Engineer: The target is a DUF2577 family protein from Listeria, possibly just one domain of it: MKRQIQQIVMGIMQTSGSADFIPALVVSDTPLRIKIKDNDKLILEDEQLILSETVSEKALASGDSVMLGQLQGGQQFFVIDKIAR

The starting antibody Fv, numbered sequentially along each chain, is: VH: DVQLQESGPSLVKPSQTLSLTCSVTGDSVSSGDWSWIRKFPGNRLEYMGYVFSEGKTGYNPSLKSRISITRDTSKNQYYLDLNSVTTEDTATYYCANTVKAYWGQGTLVTVSA VL: DIVLTQSPATLSVTPGNSVSLSCRASQSVGAYLHWYQQKSHESPRLLIKAASSLMSGIPSRFSGSGSGTDFTLSINSVETEDFGMYFCQQYVKSPLTFGGGTKLEIK

Predicted starting complex, target first:
Amino acid sequence: MKRQIQQIVMGIMQTSGSADFIPALVVSDTPLRIKIKDNDKLILEDEQLILSETVSEKALASGDSVMLGQLQGGQQFFVIDKIAR
Amino acid sequence: DVQLQESGPSLVKPSQTLSLTCSVTGDSVSSGDWSWIRKFPGNRLEYMGYVFSEGKTGYNPSLKSRISITRDTSKNQYYLDLNSVTTEDTATYYCANTVKAYWGQGTLVTVSA
Amino acid sequence: DIVLTQSPATLSVTPGNSVSLSCRASQSVGAYLHWYQQKSHESPRLLIKAASSLMSGIPSRFSGSGSGTDFTLSINSVETEDFGMYFCQQYVKSPLTFGGGTKLEIK
């Protein structure tokens, strides 16, 4: 009983996901698609993306580098801003 | 310098599959964003879907059960298949790369018994 | 789906006069809005990218403004070659959607 409860709690904690800051690349702007790192299969779009007011008012373009904030749960990403060059 | 050209039948019967080809010159369909868009009578435009790098596709939910977009990189072509058409699918069909703003000339497809 | 409502449906103008075309979105699209021109028997032509960025080769008499839900395409001193259909298009969220269009015609 006690061990089962501990294993369930550890599993929940490990799968809950933490927030993180992640550099990414805009690979398409019609619609907006963003690739994390050099992983061509990890492409974010639509409801996975939450735009900051900055990137909402100043449209991103293909080739832009951005900083993402990964929300708890790992399913959604906040697009913070372009990374300056 | 980039050219897109639609080809396929101008008349399709209800319940059949509408199949169109986009032939691309001056760029490669193996990368980038390649789309199909249609214009209904009455000037309403509808984005149908795309094929993107590595074969990823995205379809308008209104068409998702009926639409397929594929490509053949050896022929530098990409394709539209629209199943179970009705007269409401009568439209001018365009292939396009909307990121680079390249459009084909469009082809009128009439769905009629 | 994000609905784009263009007004007026038809706009009659004498060449030399200026006009403004309206596009209103059912929810914010930020600056993620394109303007297209389509003349008879031609494909759509991208005029303005990202609400206000004029495409290369487009005359400077065209301009775009707005953000969020209200957008305007302005044409200063309309020329005879400008008559035709104008569409706005949002590209912030799938599915991509177009406005119903404004027909610009000679008065």
């Amino acid at each position: 009983m006690k061990r089962q409860i501990q294993q369930i709690v550890m599993g929940i904690m490990q799968t809950s996901g933490s927030a993180d800051f992640i550099p990414a690349l805009v690979v398409s702007d019609t619609p907006l698609r963003i690739k994390i790192k050099d992983n061509d299969k990890l492409i974010l779009e639509d409801e996975q993306l939450i735009l900051s007011e900055t990137v909402s008012e100043k449209a991103l373009a293909s080739g832009d580098s951005v900083m993402l904030g990964q929300l708890q749960g790992g399913q959604q990403f906040f697009v913070i801003d372009k990374i300056a060059r | 310098d980039v050219q897109l050209q639609e080809s396929g039948p101008s008349l399709v019967k209800p319940s059949q599959t509408l199949s169109l080809t986009c032939s691309v010159t001056g760029d490669s369909v193996s990368s980038g964003d390649w789309s199909w868009i249609r214009k209904f009578p009455g000037n309403r435009l509808e984005y149908m879907g795309y094929v993107f790098s590595e074969g990823k596709t995205g379809y308008n939910p209104s068409l998702k059960s009926r639409i397929s977009i594929t490509r053949d990189t050896s022929k530098n072509q990409y394709y539209l298949d629209l199943n179970s058409v009705t007269t409401e699918d009568t439209a001018t069909y365009y292939c396009a790369n909307t990121v680079k703003a390249y459009w084909g000339q469009g082809t009128l497809v009439t769905v009629s018994a | 789906d994000i609905v784009l409502t263009q007004s007026p449906a038809t706009l009659s103008v004498t060449p030399g006069n200026s006009v403004s075309l309206s596009c209103r979105a059912s929810q914010s699209v930020g600056a993620y809005l394109h303007w297209y021109q389509q003349k008879s028997h031609e494909s759509p032509r991208l005029l303005i990218k990202a609400a206000s960025s004029l495409m290369s080769g487009i005359p400077s008499r065209f301009s775009g403004s707005g953000s969020g839900t209200d957008f305007t395409l302005s044409i200063n001193s309309v020329e005879t070659e400008d008559f035709g259909m104008y569409f706005c298009q949002q590209y912030v969220k799938s599915p991509l959607t177009f406005g119903g269009g404004t027909k610009l015609e000679i008065k």

Analyst: Every structure here, and every gain, loss or tie in binding, is computed rather than measured.

Engineer: The first trial changes heavy-chain Glu54 to Asp. Is it worse at binding than the starting design?

Analyst: No, it is predicted to be equivalent, so the start remains the working design. This CDR-H2 residue only grazes the target, at Asp40 and Lys41 before and Ile43 after, which may be why shortening it matters little.

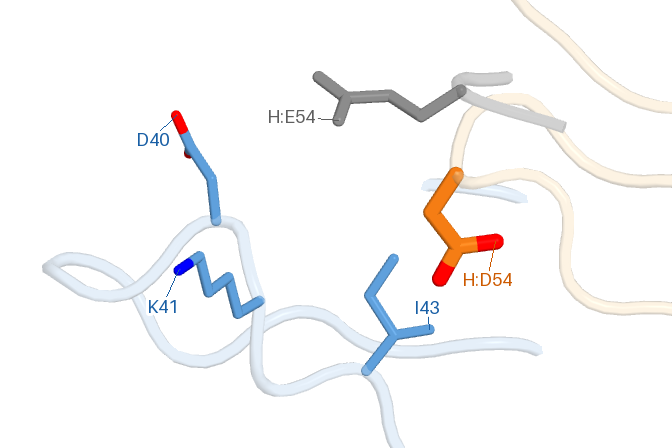
Heavy-chain Glu54 to Asp near target Asp40, Lys41 and Ile43, with the old side chain gray, the new orange and target residues blue. Here and below, any dashes link polar atoms that lie close in one sampled model; some don't hold up in repeat predictions, and the text doesn't count them.

Engineer: Will heavy-chain Asp33 to Trp, Phe52 to Met and Val99 to Phe, plus light-chain Leu96 to Trp, engage the target more strongly?

Analyst: No, far less strongly in the prediction, with no reliable binding pose. Three larger aromatics arrive around the target's Ser28 to Arg33 stretch, so crowding is plausible, though no single substitution can be blamed.

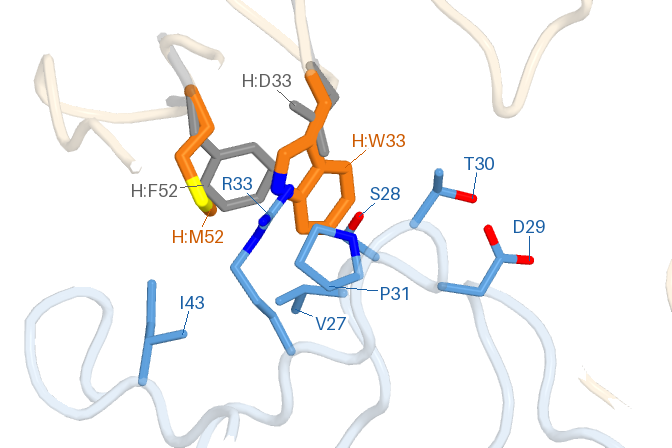
Heavy-chain Asp33 to Trp and Phe52 to Met, overlaid on the earlier pose near target Ser28 and Arg33.

Engineer: Do heavy-chain Asp33 to Ser, Tyr50 to Val and Phe52 to Tyr, with light-chain Val92 to Met, bring stronger binding?

Analyst: No, predicted binding weakens. Ser33 loses the salt bridge to target Arg33, and Val50 loses the hydrogen bonds to target Arg33 and Glu45. Where Phe52 covers target Val27, Ser28, Arg33 and Ile43, Tyr keeps only Arg33. A new salt bridge from heavy-chain Glu54 apparently cannot compensate.

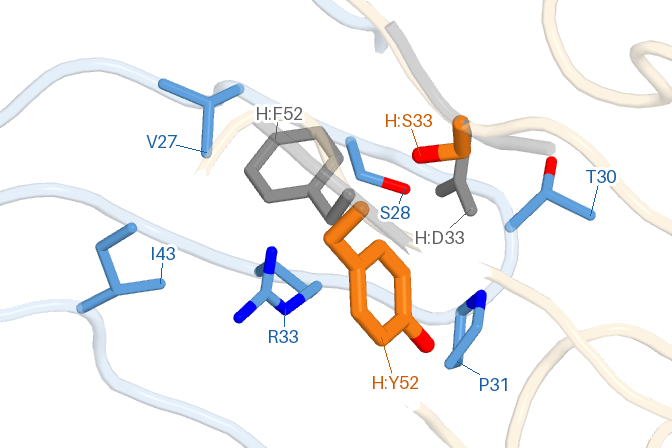
Heavy-chain Phe52 to Tyr and Asp33 to Ser near target Ser28, Arg33 and Ile43.

Engineer: What's the verdict on heavy-chain Ser53 to Leu, Glu54 to Asp and Val99 to Thr, with light-chain Val92 to Ile?

Analyst: Favorable: predicted binding is stronger, and this becomes the working design. In CDR-H3, Thr99 resembles valine in size but adds a hydroxyl, turning a faint touch into hydrogen bonds with target Ser28 and the backbone of Asp29 and Thr30. The longer Ile92 packs against target Leu51, and Leu53 brushes target Ile43. These may all contribute, but none is isolated.

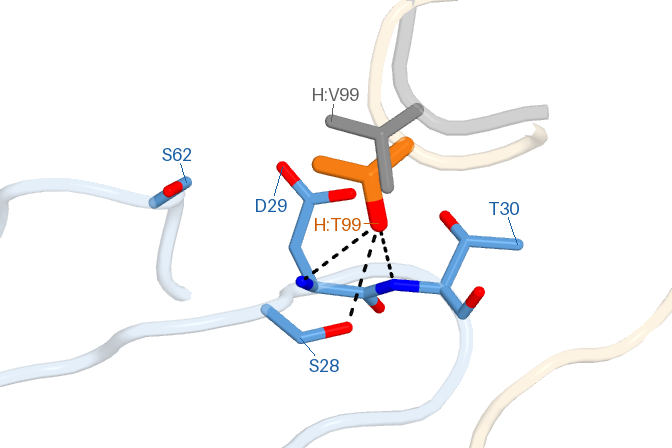
Heavy-chain Val99 to Thr beside target Ser28, Asp29 and Thr30.

Engineer: What is the expected outcome of light-chain Ser94 to Thr?

Analyst: Likely comparable, so Ser stays. Both residues hydrogen-bond to target Asp46 through side chain and backbone. Threonine's extra packing against target Pro31 and Asp46 seems to add little.

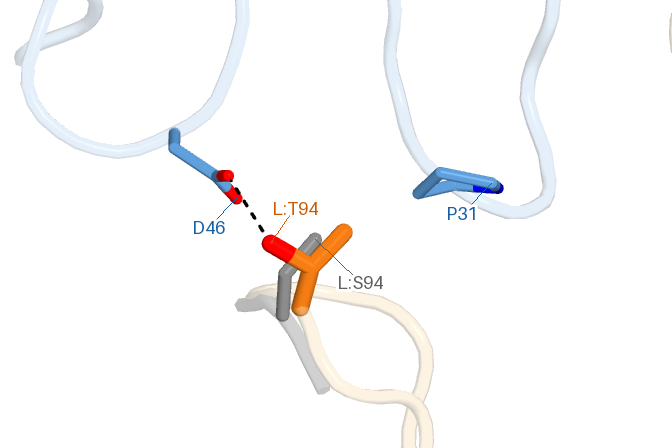
Light-chain Ser94 to Thr beside target Pro31 and Asp46.

Engineer: Do heavy-chain Phe52 to Asp and Thr98 to Gln, with light-chain Ala31 to Phe and Leu96 to Met, cost us anything?

Analyst: Yes, the predicted loss is large. Asp52 gains a salt bridge to target Arg33 but gives up Val27, Ser28 and Ile43, while Gln98 loses a hydrogen bond to the target's Thr30 backbone. The light-chain replacements keep their contacts. Losing the aromatic cover is one plausible cause.

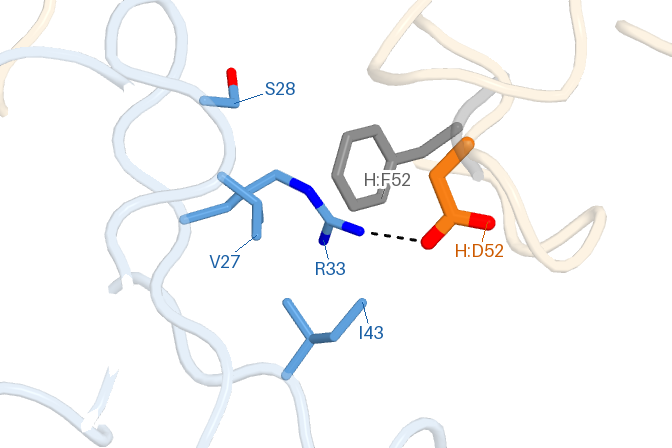
Heavy-chain Phe52 to Asp near target Val27, Ser28, Arg33 and Ile43.

Engineer: Is heavy-chain Thr98 to Leu worse than the working design?

Analyst: No, it is predicted to be better, and is carried forward. Leu gives up the hydrogen bond to the target's Thr30 backbone but still packs on that residue, and neighboring Thr99 now packs on target Asp29. Nonpolar fit appears to outweigh that bond.

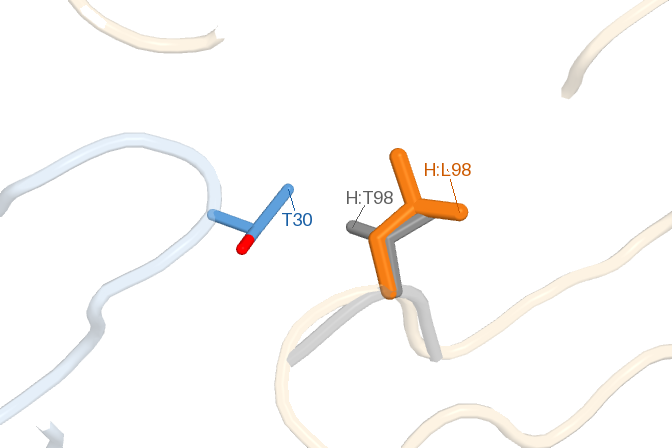
Heavy-chain Thr98 to Leu beside target Thr30.

Engineer: Will light-chain Tyr91 to Trp engage the target more strongly?

Analyst: No, less strongly by the prediction. The larger CDR-L3 ring keeps contact with target Asp29 and Thr30 and also reaches Ala59, so the contacts don't explain the decline.

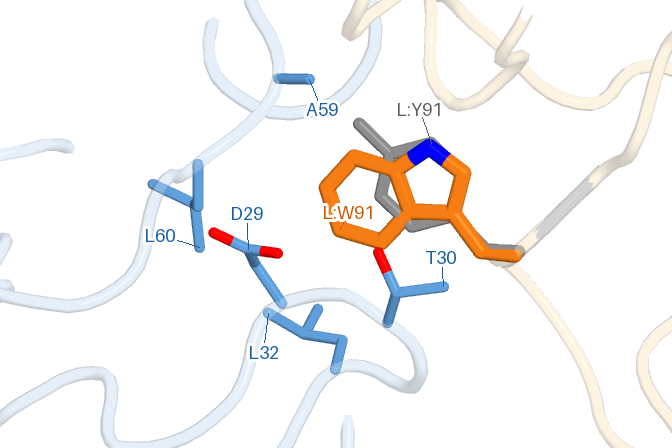
Light-chain Tyr91 to Trp near target Asp29, Thr30 and Ala59.

Engineer: Does light-chain Gly30 to Val bring stronger binding?

Analyst: No, predicted binding weakens sharply, and no dependable pose emerges. This CDR-L1 glycine hardly meets target Ser56, but the loop may need its small size or backbone freedom.

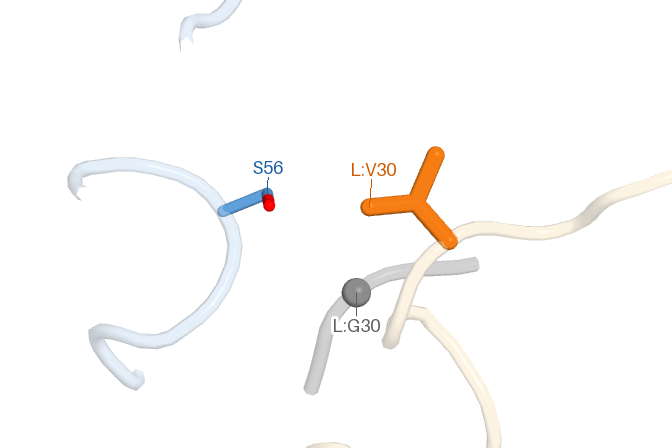
Light-chain Gly30 to Val near target Ser56.

Engineer: What's the verdict on heavy-chain Asp54 to Leu with light-chain Ala31 to Leu, Tyr32 to Asn and Tyr91 to Trp?

Analyst: Unfavorable: far weaker predicted binding, with the pose unresolved. Trp91 already hurts alone. Asn is also probably too short to replace Tyr32, which packs on target Leu51, Ser56 and Ala59 and hydrogen-bonds to the backbone of Val55 and Leu60.

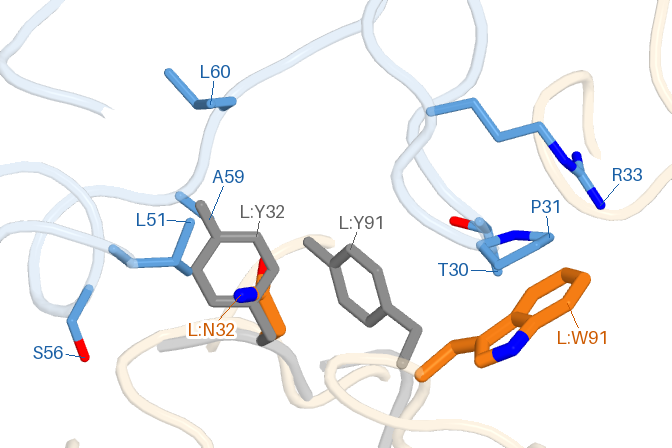
Light-chain Tyr32 to Asn and Tyr91 to Trp, overlaid on the earlier pose near target Thr30, Leu51 and Ala59.

Engineer: What should we expect from light-chain Gly30 to Leu?

Analyst: Likely severe impairment. Leu packs on target Ser56, but light-chain Ala31 and Tyr32 lose their hydrogen bonds to the backbone of target Ser56 and Val55, respectively. The bulk seems to disturb its neighbors' fit.

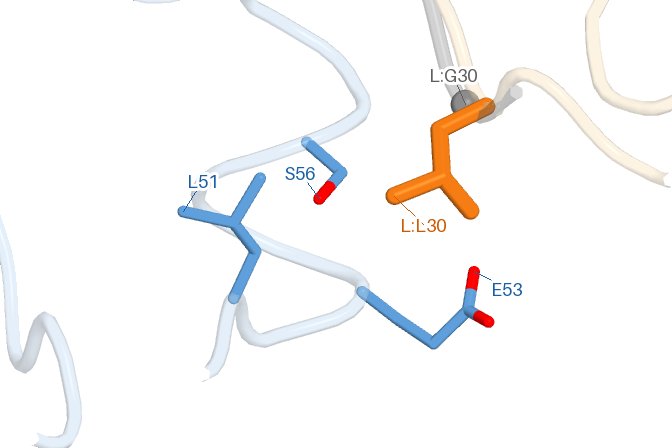
Light-chain Gly30 to Leu near target Leu51, Glu53 and Ser56.

Engineer: Does light-chain Gly30 to Pro cost us anything?

Analyst: Yes, predicted binding drops, though less than with Val or Leu. Pro also packs on target Ser56, while light-chain Ala31 loses contact with target Glu57, and Ile92 with target Leu51. All three replacements suggest that this loop sits best with glycine.

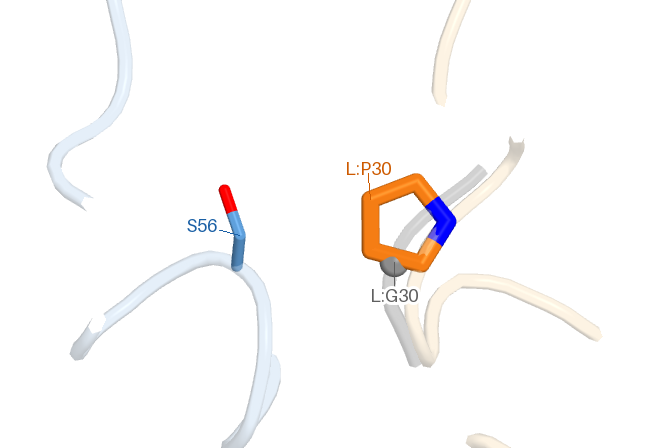
Light-chain Gly30 to Pro beside target Ser56.

Engineer: Is heavy-chain Asp33 to Leu, with light-chain Gln89 to Asp, Tyr91 to Asp and Ser94 to Arg, worse than the working design?

Analyst: Yes, it is predicted to be far worse, and cannot be placed reliably. The new aspartates could put negative charge near target Asp29, and the Tyr91 ring and Ser94 hydroxyl are gone. Their separate effects are unknown.

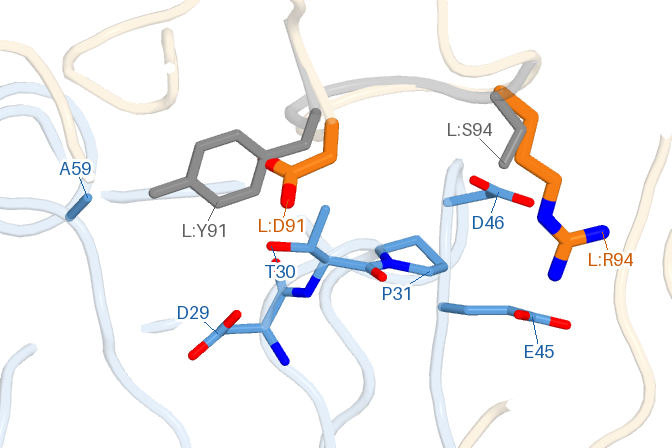
Light-chain Tyr91 to Asp and Ser94 to Arg, overlaid on the earlier pose near target Asp29, Thr30 and Asp46.

Engineer: Will heavy-chain Phe52 to Ile and Lys56 to Thr, with light-chain Lys49 to Ile and Ser94 to Trp, strengthen engagement?

Analyst: No, it is expected to be much weaker. Two salt bridges vanish, from Lys56 to target Glu45 and from framework Lys49 to target Asp29. Ile52 packs only on target Arg33, and Trp94 loses the side-chain hydrogen bond to target Asp46. The target's acidic residues probably miss their partners.

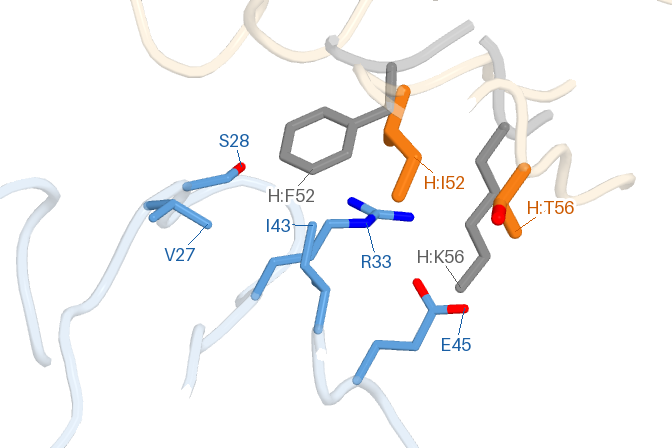
Heavy-chain Phe52 to Ile and Lys56 to Thr near target Arg33, Ile43 and Glu45.

Engineer: Do heavy-chain Asp33 to Glu, Tyr50 to Phe and Lys56 to Tyr, with light-chain Gly30 to Leu, bring stronger binding?

Analyst: No, predicted binding falls steeply, without a trustworthy pose. Leu30 is very damaging alone and could account for this, although the hydroxyl and charge that engage target Glu45 also disappear.

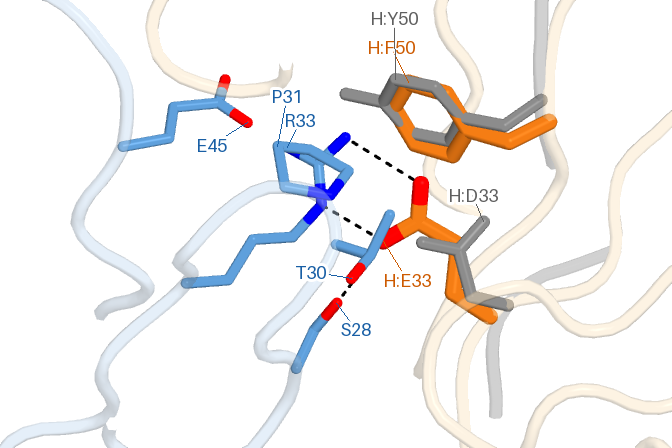
Heavy-chain Asp33 to Glu and Tyr50 to Phe near target Ser28, Arg33 and Glu45.

Engineer: What's the verdict on heavy-chain Tyr50 to Arg and Phe52 to Leu, with light-chain Tyr91 to Asp and Ser94 to Gly?

Analyst: Unfavorable: predicted binding is far weaker, and the pose is uncertain. Three interface rings go at once, and Arg50 and Asp91 may face like charges at target Arg33 and Asp29.

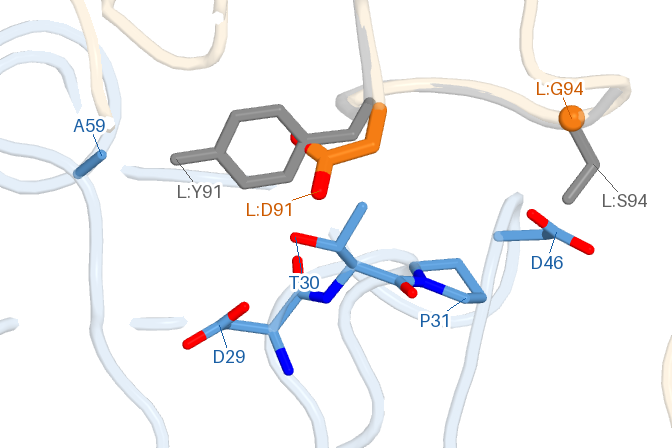
Light-chain Tyr91 to Asp and Ser94 to Gly, overlaid on the earlier pose near target Asp29, Thr30 and Asp46.

Engineer: What is the expected outcome of heavy-chain Asp33 to Leu alone?

Analyst: Likely improved, so it joins the working design. This CDR-H1 position trades a hydrogen bond to target Ser28 and a salt bridge to target Arg33 for packing on Ser28 and Pro31. Heavy-chain Tyr50 also gains contact with Pro31, while losing its bond to target Glu45. Nonpolar packing may be worth more here because charged groups pay to shed water. The earlier loss with Leu33 presumably involves its companion substitutions.

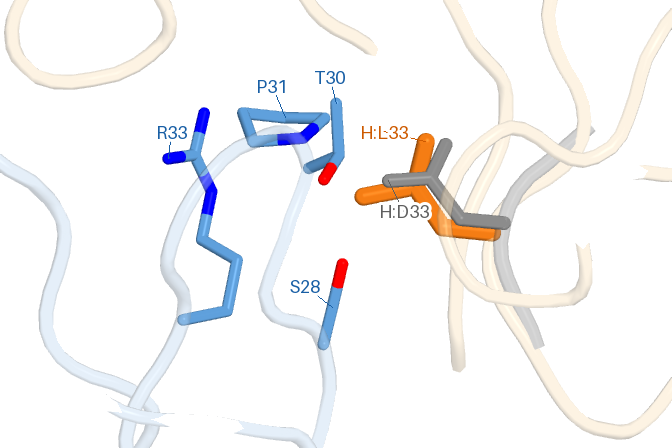
Heavy-chain Asp33 to Leu near target Ser28, Pro31 and Arg33.

Engineer: Which design is best overall?

Analyst: This one, with heavy-chain Leu33, Leu53, Asp54, Leu98 and Thr99 and light-chain Ile92. It has a confidently modelled interface and is predicted to bind far better than the start: VH: DVQLQESGPSLVKPSQTLSLTCSVTGDSVSSGLWSWIRKFPGNRLEYMGYVFLDGKTGYNPSLKSRISITRDTSKNQYYLDLNSVTTEDTATYYCANLTKAYWGQGTLVTVSA VL: DIVLTQSPATLSVTPGNSVSLSCRASQSVGAYLHWYQQKSHESPRLLIKAASSLMSGIPSRFSGSGSGTDFTLSINSVETEDFGMYFCQQYIKSPLTFGGGTKLEIK

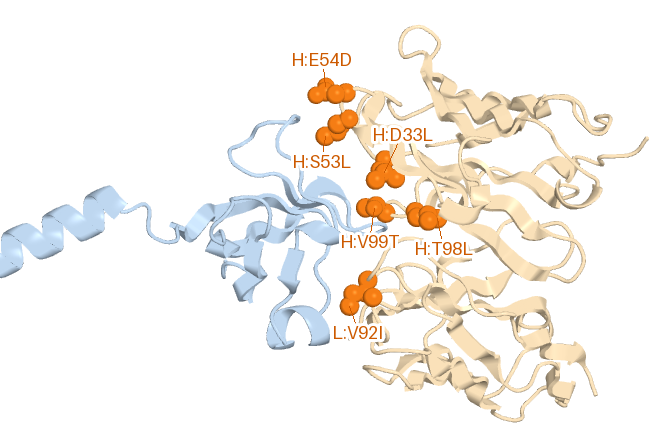
The final complex, target pale blue and binder pale orange, with changed side chains as orange spheres.

Engineer: What does this target want from a binder?

Analyst: The predictions favor nonpolar packing around target Thr30 and Pro31, from heavy-chain Leu33 and Leu98 and light-chain Tyr91 and Leu96, with a small hydroxyl side chain at heavy-chain 99 bonding to that loop. They favor keeping heavy-chain Tyr50 and Phe52 against target Arg33, and light-chain Tyr32 against target Leu51 and Ala59. The target's acids have complementary partners: light-chain Lys49 for Asp29, heavy-chain Lys56 for Glu45, and Ser or Thr at light-chain 94 for Asp46. Support for many of these comes only from contacts and combined substitutions.

The clearest things to avoid are replacing light-chain Gly30 and enlarging light-chain Tyr91 to Trp. Trading interface rings for charges also fares poorly in the predictions, and an added contact helps little if the surrounding fit suffers.